Nanobody design against a STAS/SEC14 domain-containing protein

The target is a STAS/SEC14 domain-containing protein from Arthrobacter.

Target sequence: MNTSCITTTTERHPDAGETQRLTLREDGILHVWWRPSTVVSVDDARATLDASLLNPGSRRILMRMTAVTFTNAARRAICTEQGITAIALLGEDPVDRVVAAFADNAAHPAQFFTSEDAAVDWLDTFA

Starting nanobody, numbered sequentially along the chain: QVQLQESGGGLVQAGGSLRLSCAASGNIDPDLPWGWYRQAPGKEREFVAAISFEGNTDYADSVKGRFTISRDNAKNTVYLQMNSLKPEDTAVYYCASGREEYWGQGTQVTVSS

The predicted pose of the binder on its target:
């Protein structure tokens, strides 16, 4: 799959289905949303990581992961990707925080948030 | 179909300990997180503890330092070790998997002063 077909402005890829939506915002942050209860596969994670290459000098990603989990392969892909500037993981409750904690071992800055504004503010510190 | 079975509840003196178990039967996704929740009479159900597949944990402030969640993936079982129990820990304790997609029937914990 070629992730370069994902939209570069404000729209997600129209044929990606309803489990994942990717939007590169005007501030340069790639937003990914996963449908609640999704188990994020390595292919889904790879699509997100590859889409962030549309802004290769500042690969900042906001991952909206409310009520999702990740396969082992997805967690590894996220943690080991080279050249990531920062990843904010946005969730709502303590279970989301526990699921997101794998990112503490990432090769790049990663942090969990319960406020989108706080997550964006944090990602902006790397702009 | 997944079914969860809690056990290990009972009556205990304040300051004592209990260990709750929650065993899953059926084909459960090992990547799903597990949680413990509790509900005291007349109160809303509250979060107690959660554990991810990789063993990352979080706790409600009211139990932090006294309760420990753990999991045995080979047995599809999650545990809640409860130490230094207080009367306010009295509740029905429920385990859940998959963000509350699967729930157990609950086990009563009663802590007497």
């Amino acid at each position: 799959m070629n992730t370069s077909c994902i939209t570069t402005t404000t729209e997600r890829h129209p044929d990606a289905g309803e489990t994942q939506r990717l939007t590169l915002r005007e501030d340069g942050i790639l937003h990914v949303w996963w449908r609640p209860s999704t188990v994020v596969s390595v292919d889904d994670a790879r699509a997100t990581l590859d889409a962030s290459l549309l802004n290769p000098g500042s690969r900042r990603i906001l991952m909206r992961m409310t009520a999702v989990t990740f396969t082992n392969a997805a967690r590894r892909a996220i943690c080991t990707e080279q050249g990531i500037t920062a990843i904010a993981l946005l969730g709502e409750d303590p279970v989301d925080r526990v699921v997101a904690a794998f990112a503490d071992n990432a090769a790049h800055p990663a942090q969990f948030f319960t406020s989108e504004d706080a997550a964006v503010d944090w990602l902006d510190t790397f702009a | 179909q997944v079914q969860l079975q809690e056990s290990g509840g009972g009556l205990v003196q304040a300051g004592g300990s209990l260990r709750l178990s929650c065993a899953a039967s059926g084909n459960i996704d090992p990547d799903l997180p597990w949680g413990w929740y509790r509900q005291a009479p007349g109160k809303e159900r509250e979060f107690v503890a959660a554990i991810s597949f990789e063993g990352n944990t979080d706790y409600a402030d009211s139990v932090k330092g006294r309760f420990t969640i753990s999991r045995d993936n080979a047995k599809n079982t999650v545990y809640l070790q409860m130490n230094s129990l207080k009367p306010e820990d009295t509740a029905v304790y429920y385990c859940a998997s998959g963000r509350e997609e699967y729930w157990g029937q609950g086990t009563q914990v009663t802590v007497s002063s």

All structures and binding outcomes here are computed predictions, not measurements.

Trial 1. The binder takes Ala50→Met and Ile51→Val in CDR2 and Arg99→Trp in CDR3. Predicted affinity is far lower. In the starting design, Ala50 rests on target Val95 and Val98, Ile51 only grazes Val98, and Arg99 packs on target Ala67 and Val95 while forming salt bridges with Asp93 and Asp96. The variant cannot be placed reliably. Added bulk or lost charge could be responsible, but the three mutations cannot be separated.

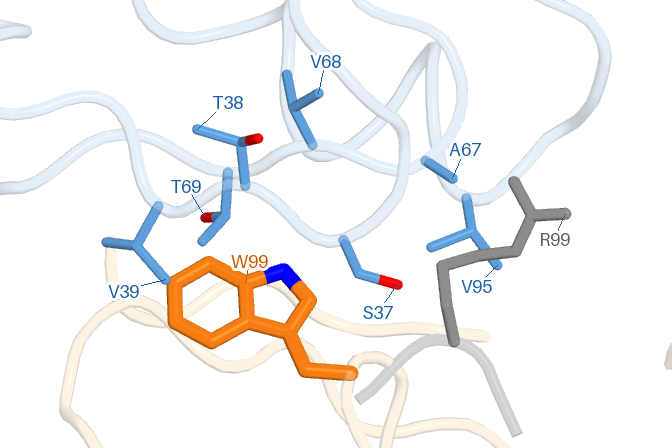
Arg99→Trp overlaid on the earlier pose near target Ala67, Thr69 and Val95, with the old side chain gray, the new one orange and target residues blue. These views use one predicted model apiece and draw its polar contacts as dashes; only those that persist from model to model count as bonds in the text.

Trial 2. Glu54→Asn in CDR2 leaves predicted affinity about the same. Glu54 packs on target Arg75 and forms a salt bridge with it, whereas Asn54 only brushes target Phe102. Meanwhile binder Phe53 settles against Arg75 and Phe102, and binder Asp58 against Pro94, which may offset the lost charge pair. Glu54 stays.

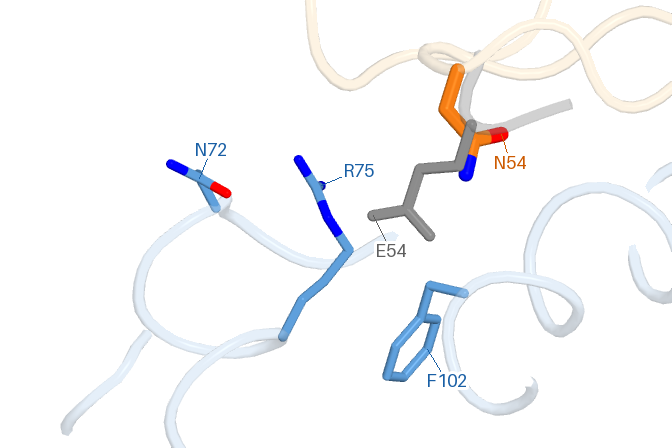
Glu54→Asn with target Asn72, Arg75 and Phe102.

Trial 3. Asp31→Gly, Leu32→Gln and Pro33→Arg, all in CDR1, are expected to hurt badly. Asp31 has a backbone hydrogen bond to target Thr69 and a salt bridge with Arg75, Leu32 lightly touches Thr69, and Pro33 lies on target Val95 and Val99. No dependable pose emerges for the variant. Together, the mutations remove an acid, probably loosen the loop and put a charge where a nonpolar ring met two valines.

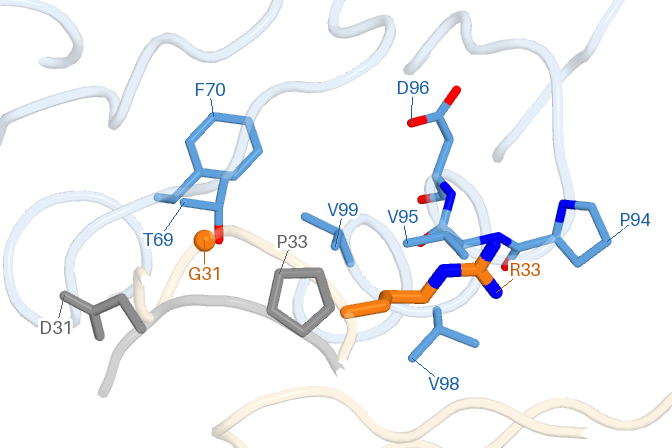
Pro33→Arg and Asp31→Gly overlaid on the earlier pose near target Thr69, Val95 and Val99.

Trial 4. With Pro33→Leu alone in CDR1, predicted affinity is lower. Leucine is nonpolar and might seem suited to target Val95 and Val99, yet the binding pose becomes uncertain. Proline's compact ring, or its restraint on the backbone, probably matters as well as its hydrophobicity.

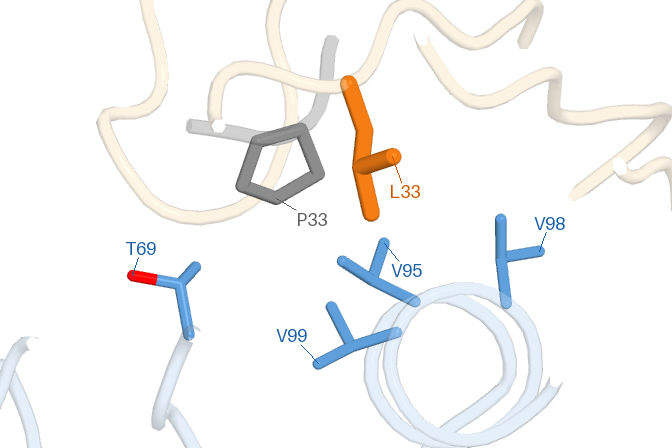
Pro33→Leu with target Thr69, Val95, Val98 and Val99.

Trial 5. Arg99→His in CDR3 is expected to help greatly. His99 keeps the packing on target Ala67 and Val95 and replaces the salt bridges to Asp93 and Asp96 with a hydrogen bond to Asp96. A compact polar ring may fit this partly nonpolar site better than a long, charged chain that is costly to strip of water. This becomes the best design so far.

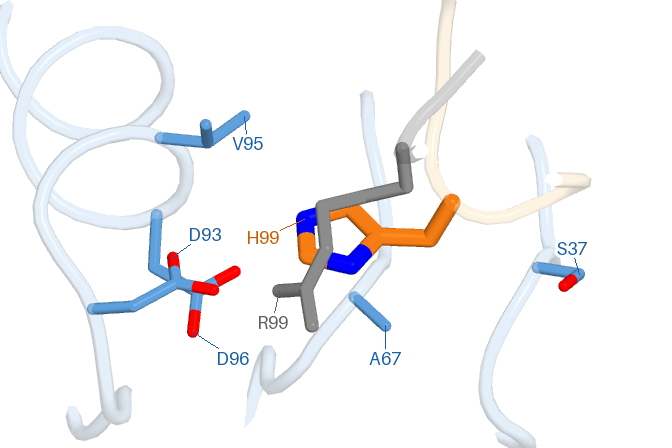
Arg99→His with target Ala67, Asp93, Val95 and Asp96.

Trial 6. CDR2 receives Ser52→Asn, Phe53→Trp and Asp58→Ser, and predicted affinity falls sharply. Asn52 keeps serine's packing on target Val98 and adds a hydrogen bond to its backbone. Trp53 packs on target Arg75 and Val99, where Phe53 only skimmed Arg75. However, Ser58 gives up the salt bridge with target Arg97 and merely grazes Pro94 and Val98, and binder Glu54 loses its hold on Arg75. The lost charge pairs may outweigh the new contacts, though no single mutation can be blamed.

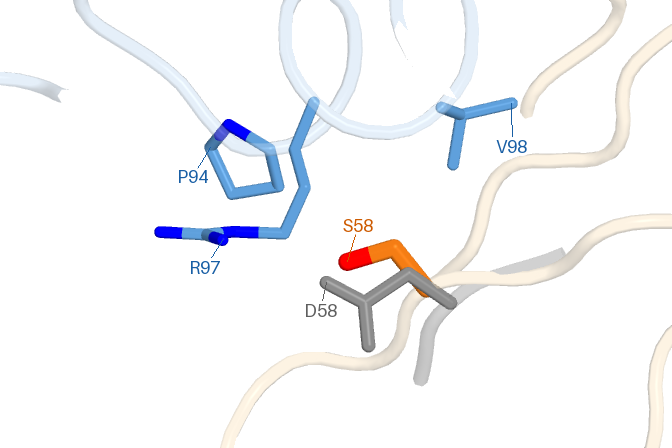
Asp58→Ser with target Pro94, Arg97 and Val98.

Trial 7. Asp58→Met in CDR2 is expected to hurt. Methionine packs on target Pro94 and Arg97 but cannot replace aspartate's salt bridge with that arginine, and binder Ala50 loses contact with Val98. Both replacements of Asp58 occur in poorer designs, suggesting that this part of the target helix prefers an acidic partner.

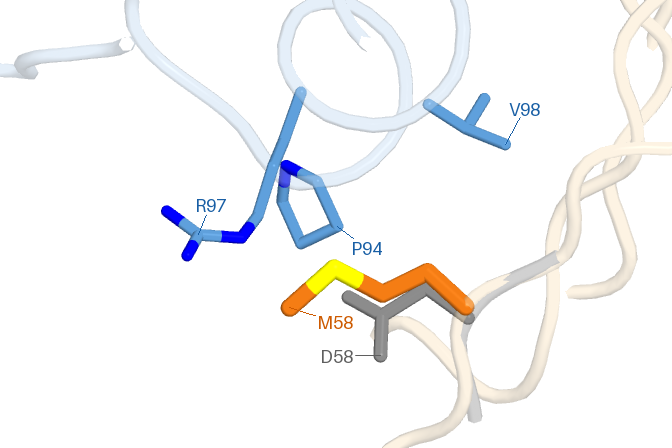
Asp58→Met with target Pro94, Arg97 and Val98.

Trial 8. After Asn56→Phe in CDR2, predicted affinity is higher. Asn56 packs only on target Ala101, while the phenyl ring also reaches target Phe102, plausibly covering more of the helix's nonpolar surface. Elsewhere, binder His99 gains a hydrogen bond to target Thr69 as binder Asp31 loses its own. Phe56 joins His99 in the best design so far.

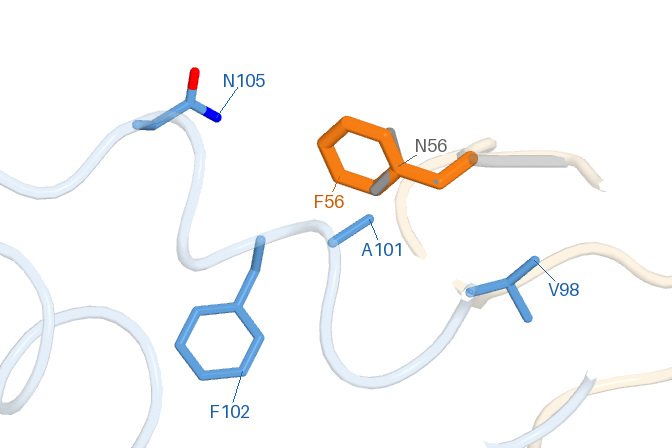
Asn56→Phe, with the old binder overlaid on the new pose, near target Val98, Ala101, Phe102 and Asn105.

Trial 9. Phe53→Tyr in CDR2 makes no appreciable difference to predicted affinity. Either ring makes only glancing contact with target Arg75, and the added hydroxyl finds no partner on the target. The mutation is not kept at this point.

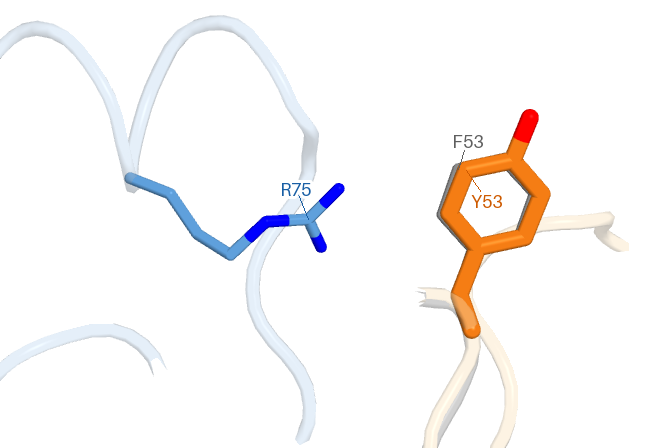
Phe53→Tyr with target Arg75.

Trial 10. His99→Arg restores the original CDR3 residue, and predicted affinity is much lower. In the best design so far, His99 packs on target Ala67, Val68, Val95 and Asp96, and hydrogen-bonds to Thr69, Asp96 and the Val68 backbone. Arginine keeps the Ala67 and Val95 packing and regains both salt bridges, but loses the rest. Binder Asp31 recovers its bond to Thr69, and binder Glu100 no longer sits near the like-charged Asp93, yet neither compensates. As in trial 5, fit appears to count for more than charge here.

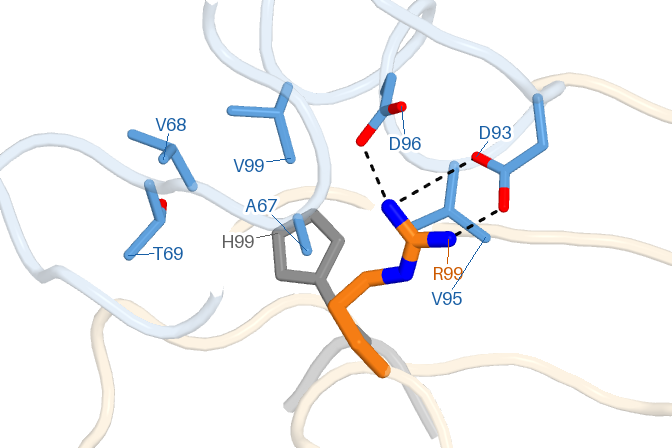
His99→Arg with target Ala67, Val68, Thr69, Asp93, Val95 and Asp96.

Trial 11. Predicted affinity holds about level with Phe56→Val in CDR2. Valine keeps target Ala101 and trades Phe102 for Val98. Binder Asp31 regains its backbone bond to Thr69 and packs on Phe70, and binder Phe53 packs on Arg75, while His99 loses its bonds to Val68 and Thr69. These exchanges may balance, so an aromatic ring does not seem essential at position 56. Phe56 is retained.

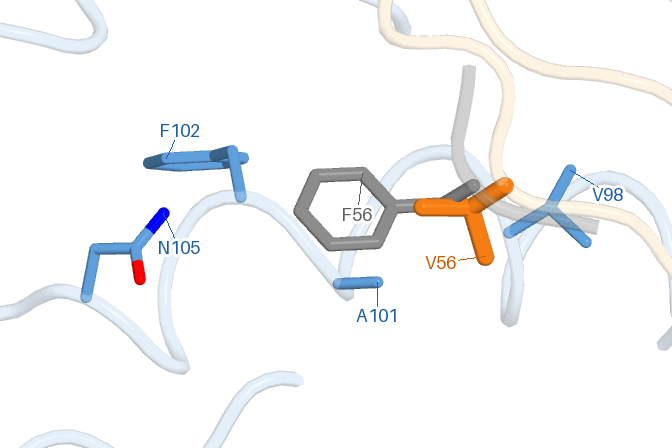
Phe56→Val with target Val98, Ala101, Phe102 and Asn105.

Trial 12. Tyr102→Gln in the binder's CDR3 is expected to hurt severely. Neither residue makes a lasting contact with the target, but binder Ala50 loses its packing on Val95 and His99 loses its bonds to Val68 and Thr69. Direct contacts do not explain the drop. The tyrosine may support the loop that presents His99.

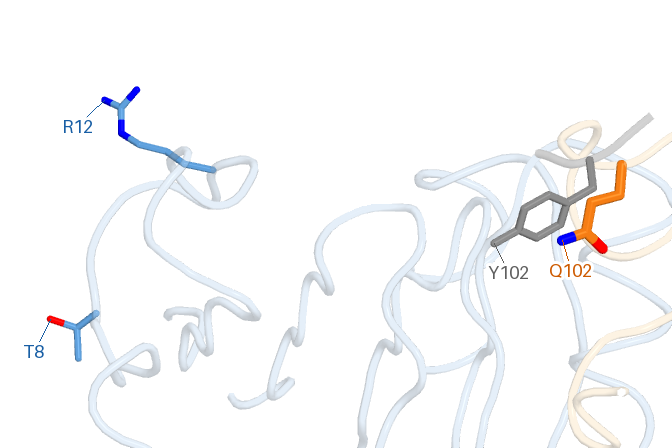
Binder Tyr102→Gln with target Thr8 and Arg12.

Trial 13. Ser52→Trp in CDR2 gives far lower predicted affinity. The small serine sits against target Val98, and with tryptophan there is no trustworthy pose. The likeliest reading is that a large indole has no room where CDR2 meets the helix.

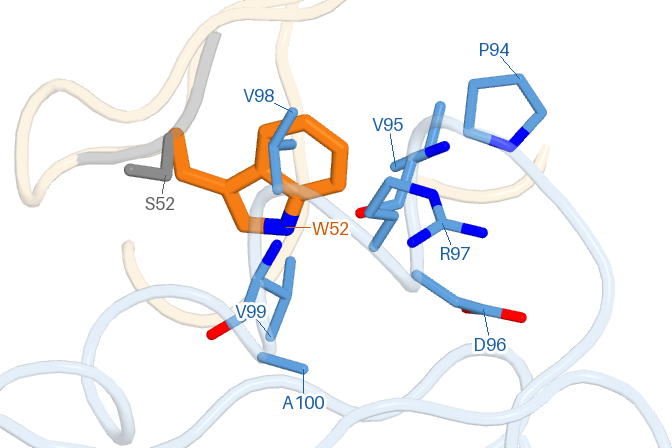
Ser52→Trp overlaid on the earlier pose near target Val95, Arg97, Val98 and Val99.

Trial 14. Phe56→Ile in CDR2 lowers predicted affinity steeply. Isoleucine packs only on target Ala101, and the hydrogen bond to Thr69 passes from binder His99 back to Asp31. Losing target Phe102 cannot be the whole cause, since valine loses it too without penalty. Valine gains Val98 and isoleucine does not, but the contacts only partly explain so large a gap between similar side chains.

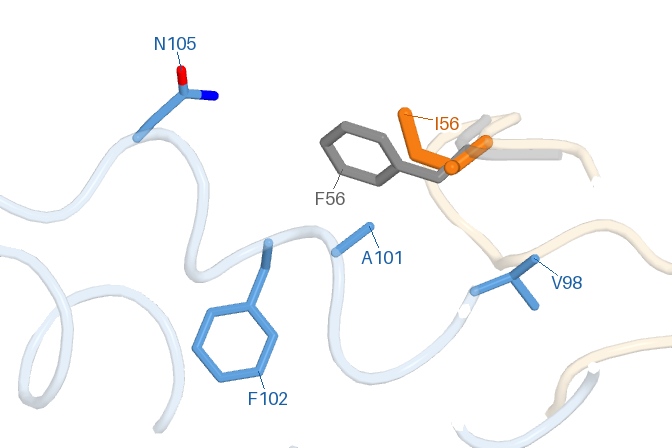
Phe56→Ile with target Val98, Ala101, Phe102 and Asn105.

Trial 15. Leu32→Asp in CDR1, Phe56→Met in CDR2 and Tyr102→His in CDR3 are together expected to hurt a great deal. Position 32 still just brushes target Thr69, and binder position 102 still has no stable contact. Met56 keeps target Ala101 but not Phe102, and His99 loses its bond to Thr69. The result echoes trials 12 and 14, although any of the three mutations could contribute.

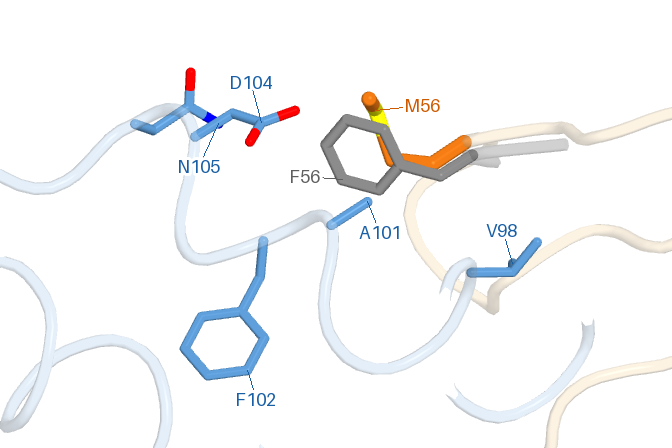
Phe56→Met with target Val98, Ala101, Phe102 and Asn105.

Trial 16. Asp31→Asn in CDR1 is expected neither to help nor to hurt. The neutral amide gives up the salt bridge with target Arg75, and the residue makes a backbone hydrogen bond to Thr69 as binder His99 loses its bond there. The charge at position 31 seems dispensable in this setting, perhaps because binder Glu54 also pairs with Arg75. Asp31 remains.

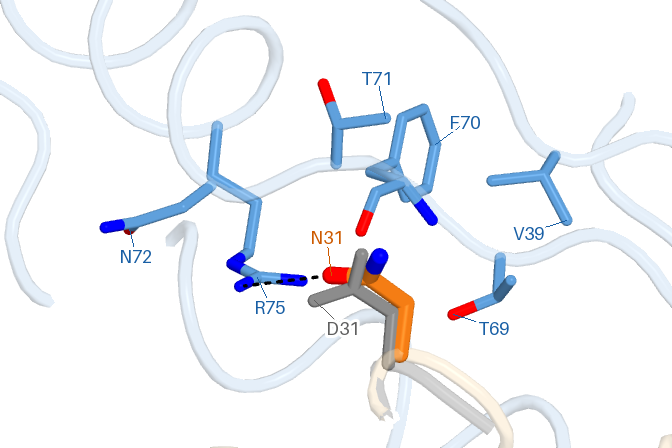
Asp31→Asn with target Thr69, Phe70, Thr71 and Arg75.

Trial 17. With Leu32→Val in CDR1, predicted affinity is essentially unchanged. Both side chains make only slight contact with target Thr69. Binder Asp31 loses its salt bridge with Arg75 and His99 its bond to Thr69, suggesting again that neither interaction is critical. Leu32 stays.

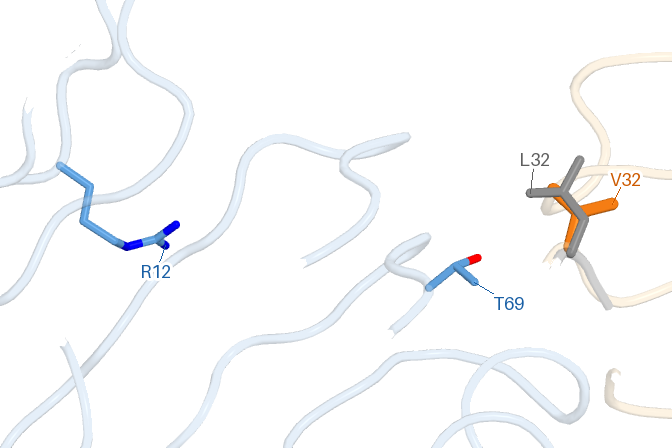
Leu32→Val with target Arg12 and Thr69.

Trial 18. His99→Tyr in CDR3 brings a large fall in predicted affinity. Tyrosine keeps the packing on target Ala67, Val95 and Asp96 and the hydrogen bonds to Asp96 and the Val68 backbone. It reaches target Val99 but loses the Val68 packing and the Thr69 bond. Binder Ala50 also comes off Val95, Asp31 off Arg75, and Glu100 away from the like-charged Asp93. So much is preserved locally that the cause is unclear, but the larger ring may shift the binder off its seat.

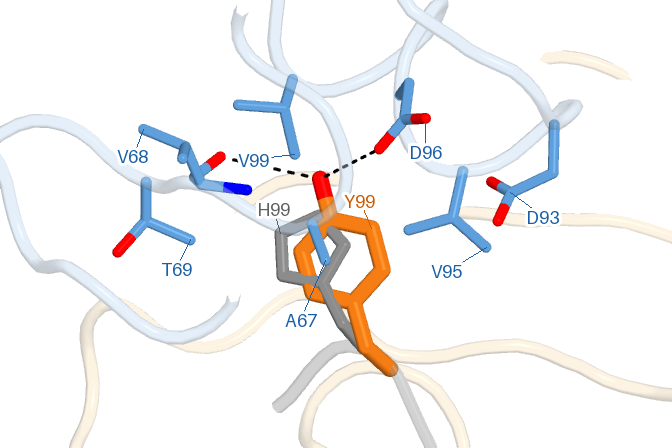
His99→Tyr with target Ala67, Val68, Thr69, Val95, Asp96 and Val99.

Trial 19. Asp29→Phe and Asp31→Glu in CDR1, with Phe53→Tyr in CDR2, are expected to help. Phe29 packs on target Val39, which aspartate hardly reached. The longer Glu31 keeps the salt bridge with Arg75, adds packing on Thr71 and hydrogen-bonds to the Asn72 backbone. Tyr53 still only skims Arg75, and binder His99 loses its bond to Thr69. Since Phe53→Tyr alone was neutral in trial 9, the gain probably comes from CDR1, though its two mutations cannot be credited separately. All three are kept.

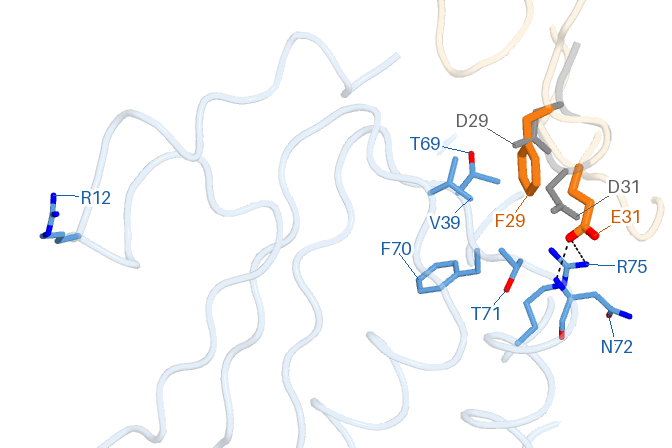
Asp31→Glu and Asp29→Phe with target Val39, Thr71, Asn72 and Arg75.

The best design overall is that of trial 19, which carries Asp29→Phe, Asp31→Glu, Phe53→Tyr, Asn56→Phe and Arg99→His. Its predicted affinity is far higher than the starting design's, and its interface is modelled with confidence.

Final sequence: QVQLQESGGGLVQAGGSLRLSCAASGNIFPELPWGWYRQAPGKEREFVAAISYEGFTDYADSVKGRFTISRDNAKNTVYLQMNSLKPEDTAVYYCASGHEEYWGQGTQVTVSS

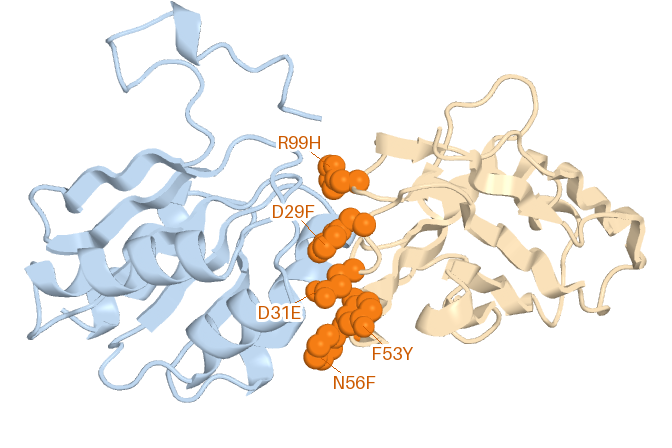
The final complex, with the target pale blue, the binder pale orange and the side chains that differ from the start as orange spheres.

The predictions favor a binder that covers the nonpolar face of the target helix running from Pro94 to Phe102. Compact binder residues suit its center: Pro33 on Val95 and Val99, Ala50 on Val95 and Val98, and Ser52 on Val98. Framework Phe47 covers Pro94, and Phe56 covers Ala101 and Phe102, with valine a comparable alternative at position 56. The clearest preference is for histidine at binder position 99, packed against target Ala67 and Val95 and hydrogen-bonded to Asp96.

Around this core, the predictions favor an acid at binder position 58 for target Arg97. Binder Glu31 and Glu54 pair with Arg75, although single amide replacements at those positions are tolerated in earlier designs. Phe29 on target Val39 and the longer reach of Glu31 are favored as a combination.

The changes to avoid, by these predictions, are tryptophan at binder position 52, leucine at 33, isoleucine at 56, methionine at 58, and arginine or tyrosine at 99. Binder Tyr102 is best left in place despite having no steady target contact. Extra bulk or extra salt bridges do not by themselves raise predicted affinity, and side chains that fit without unsettling their neighbors appear to serve this target best.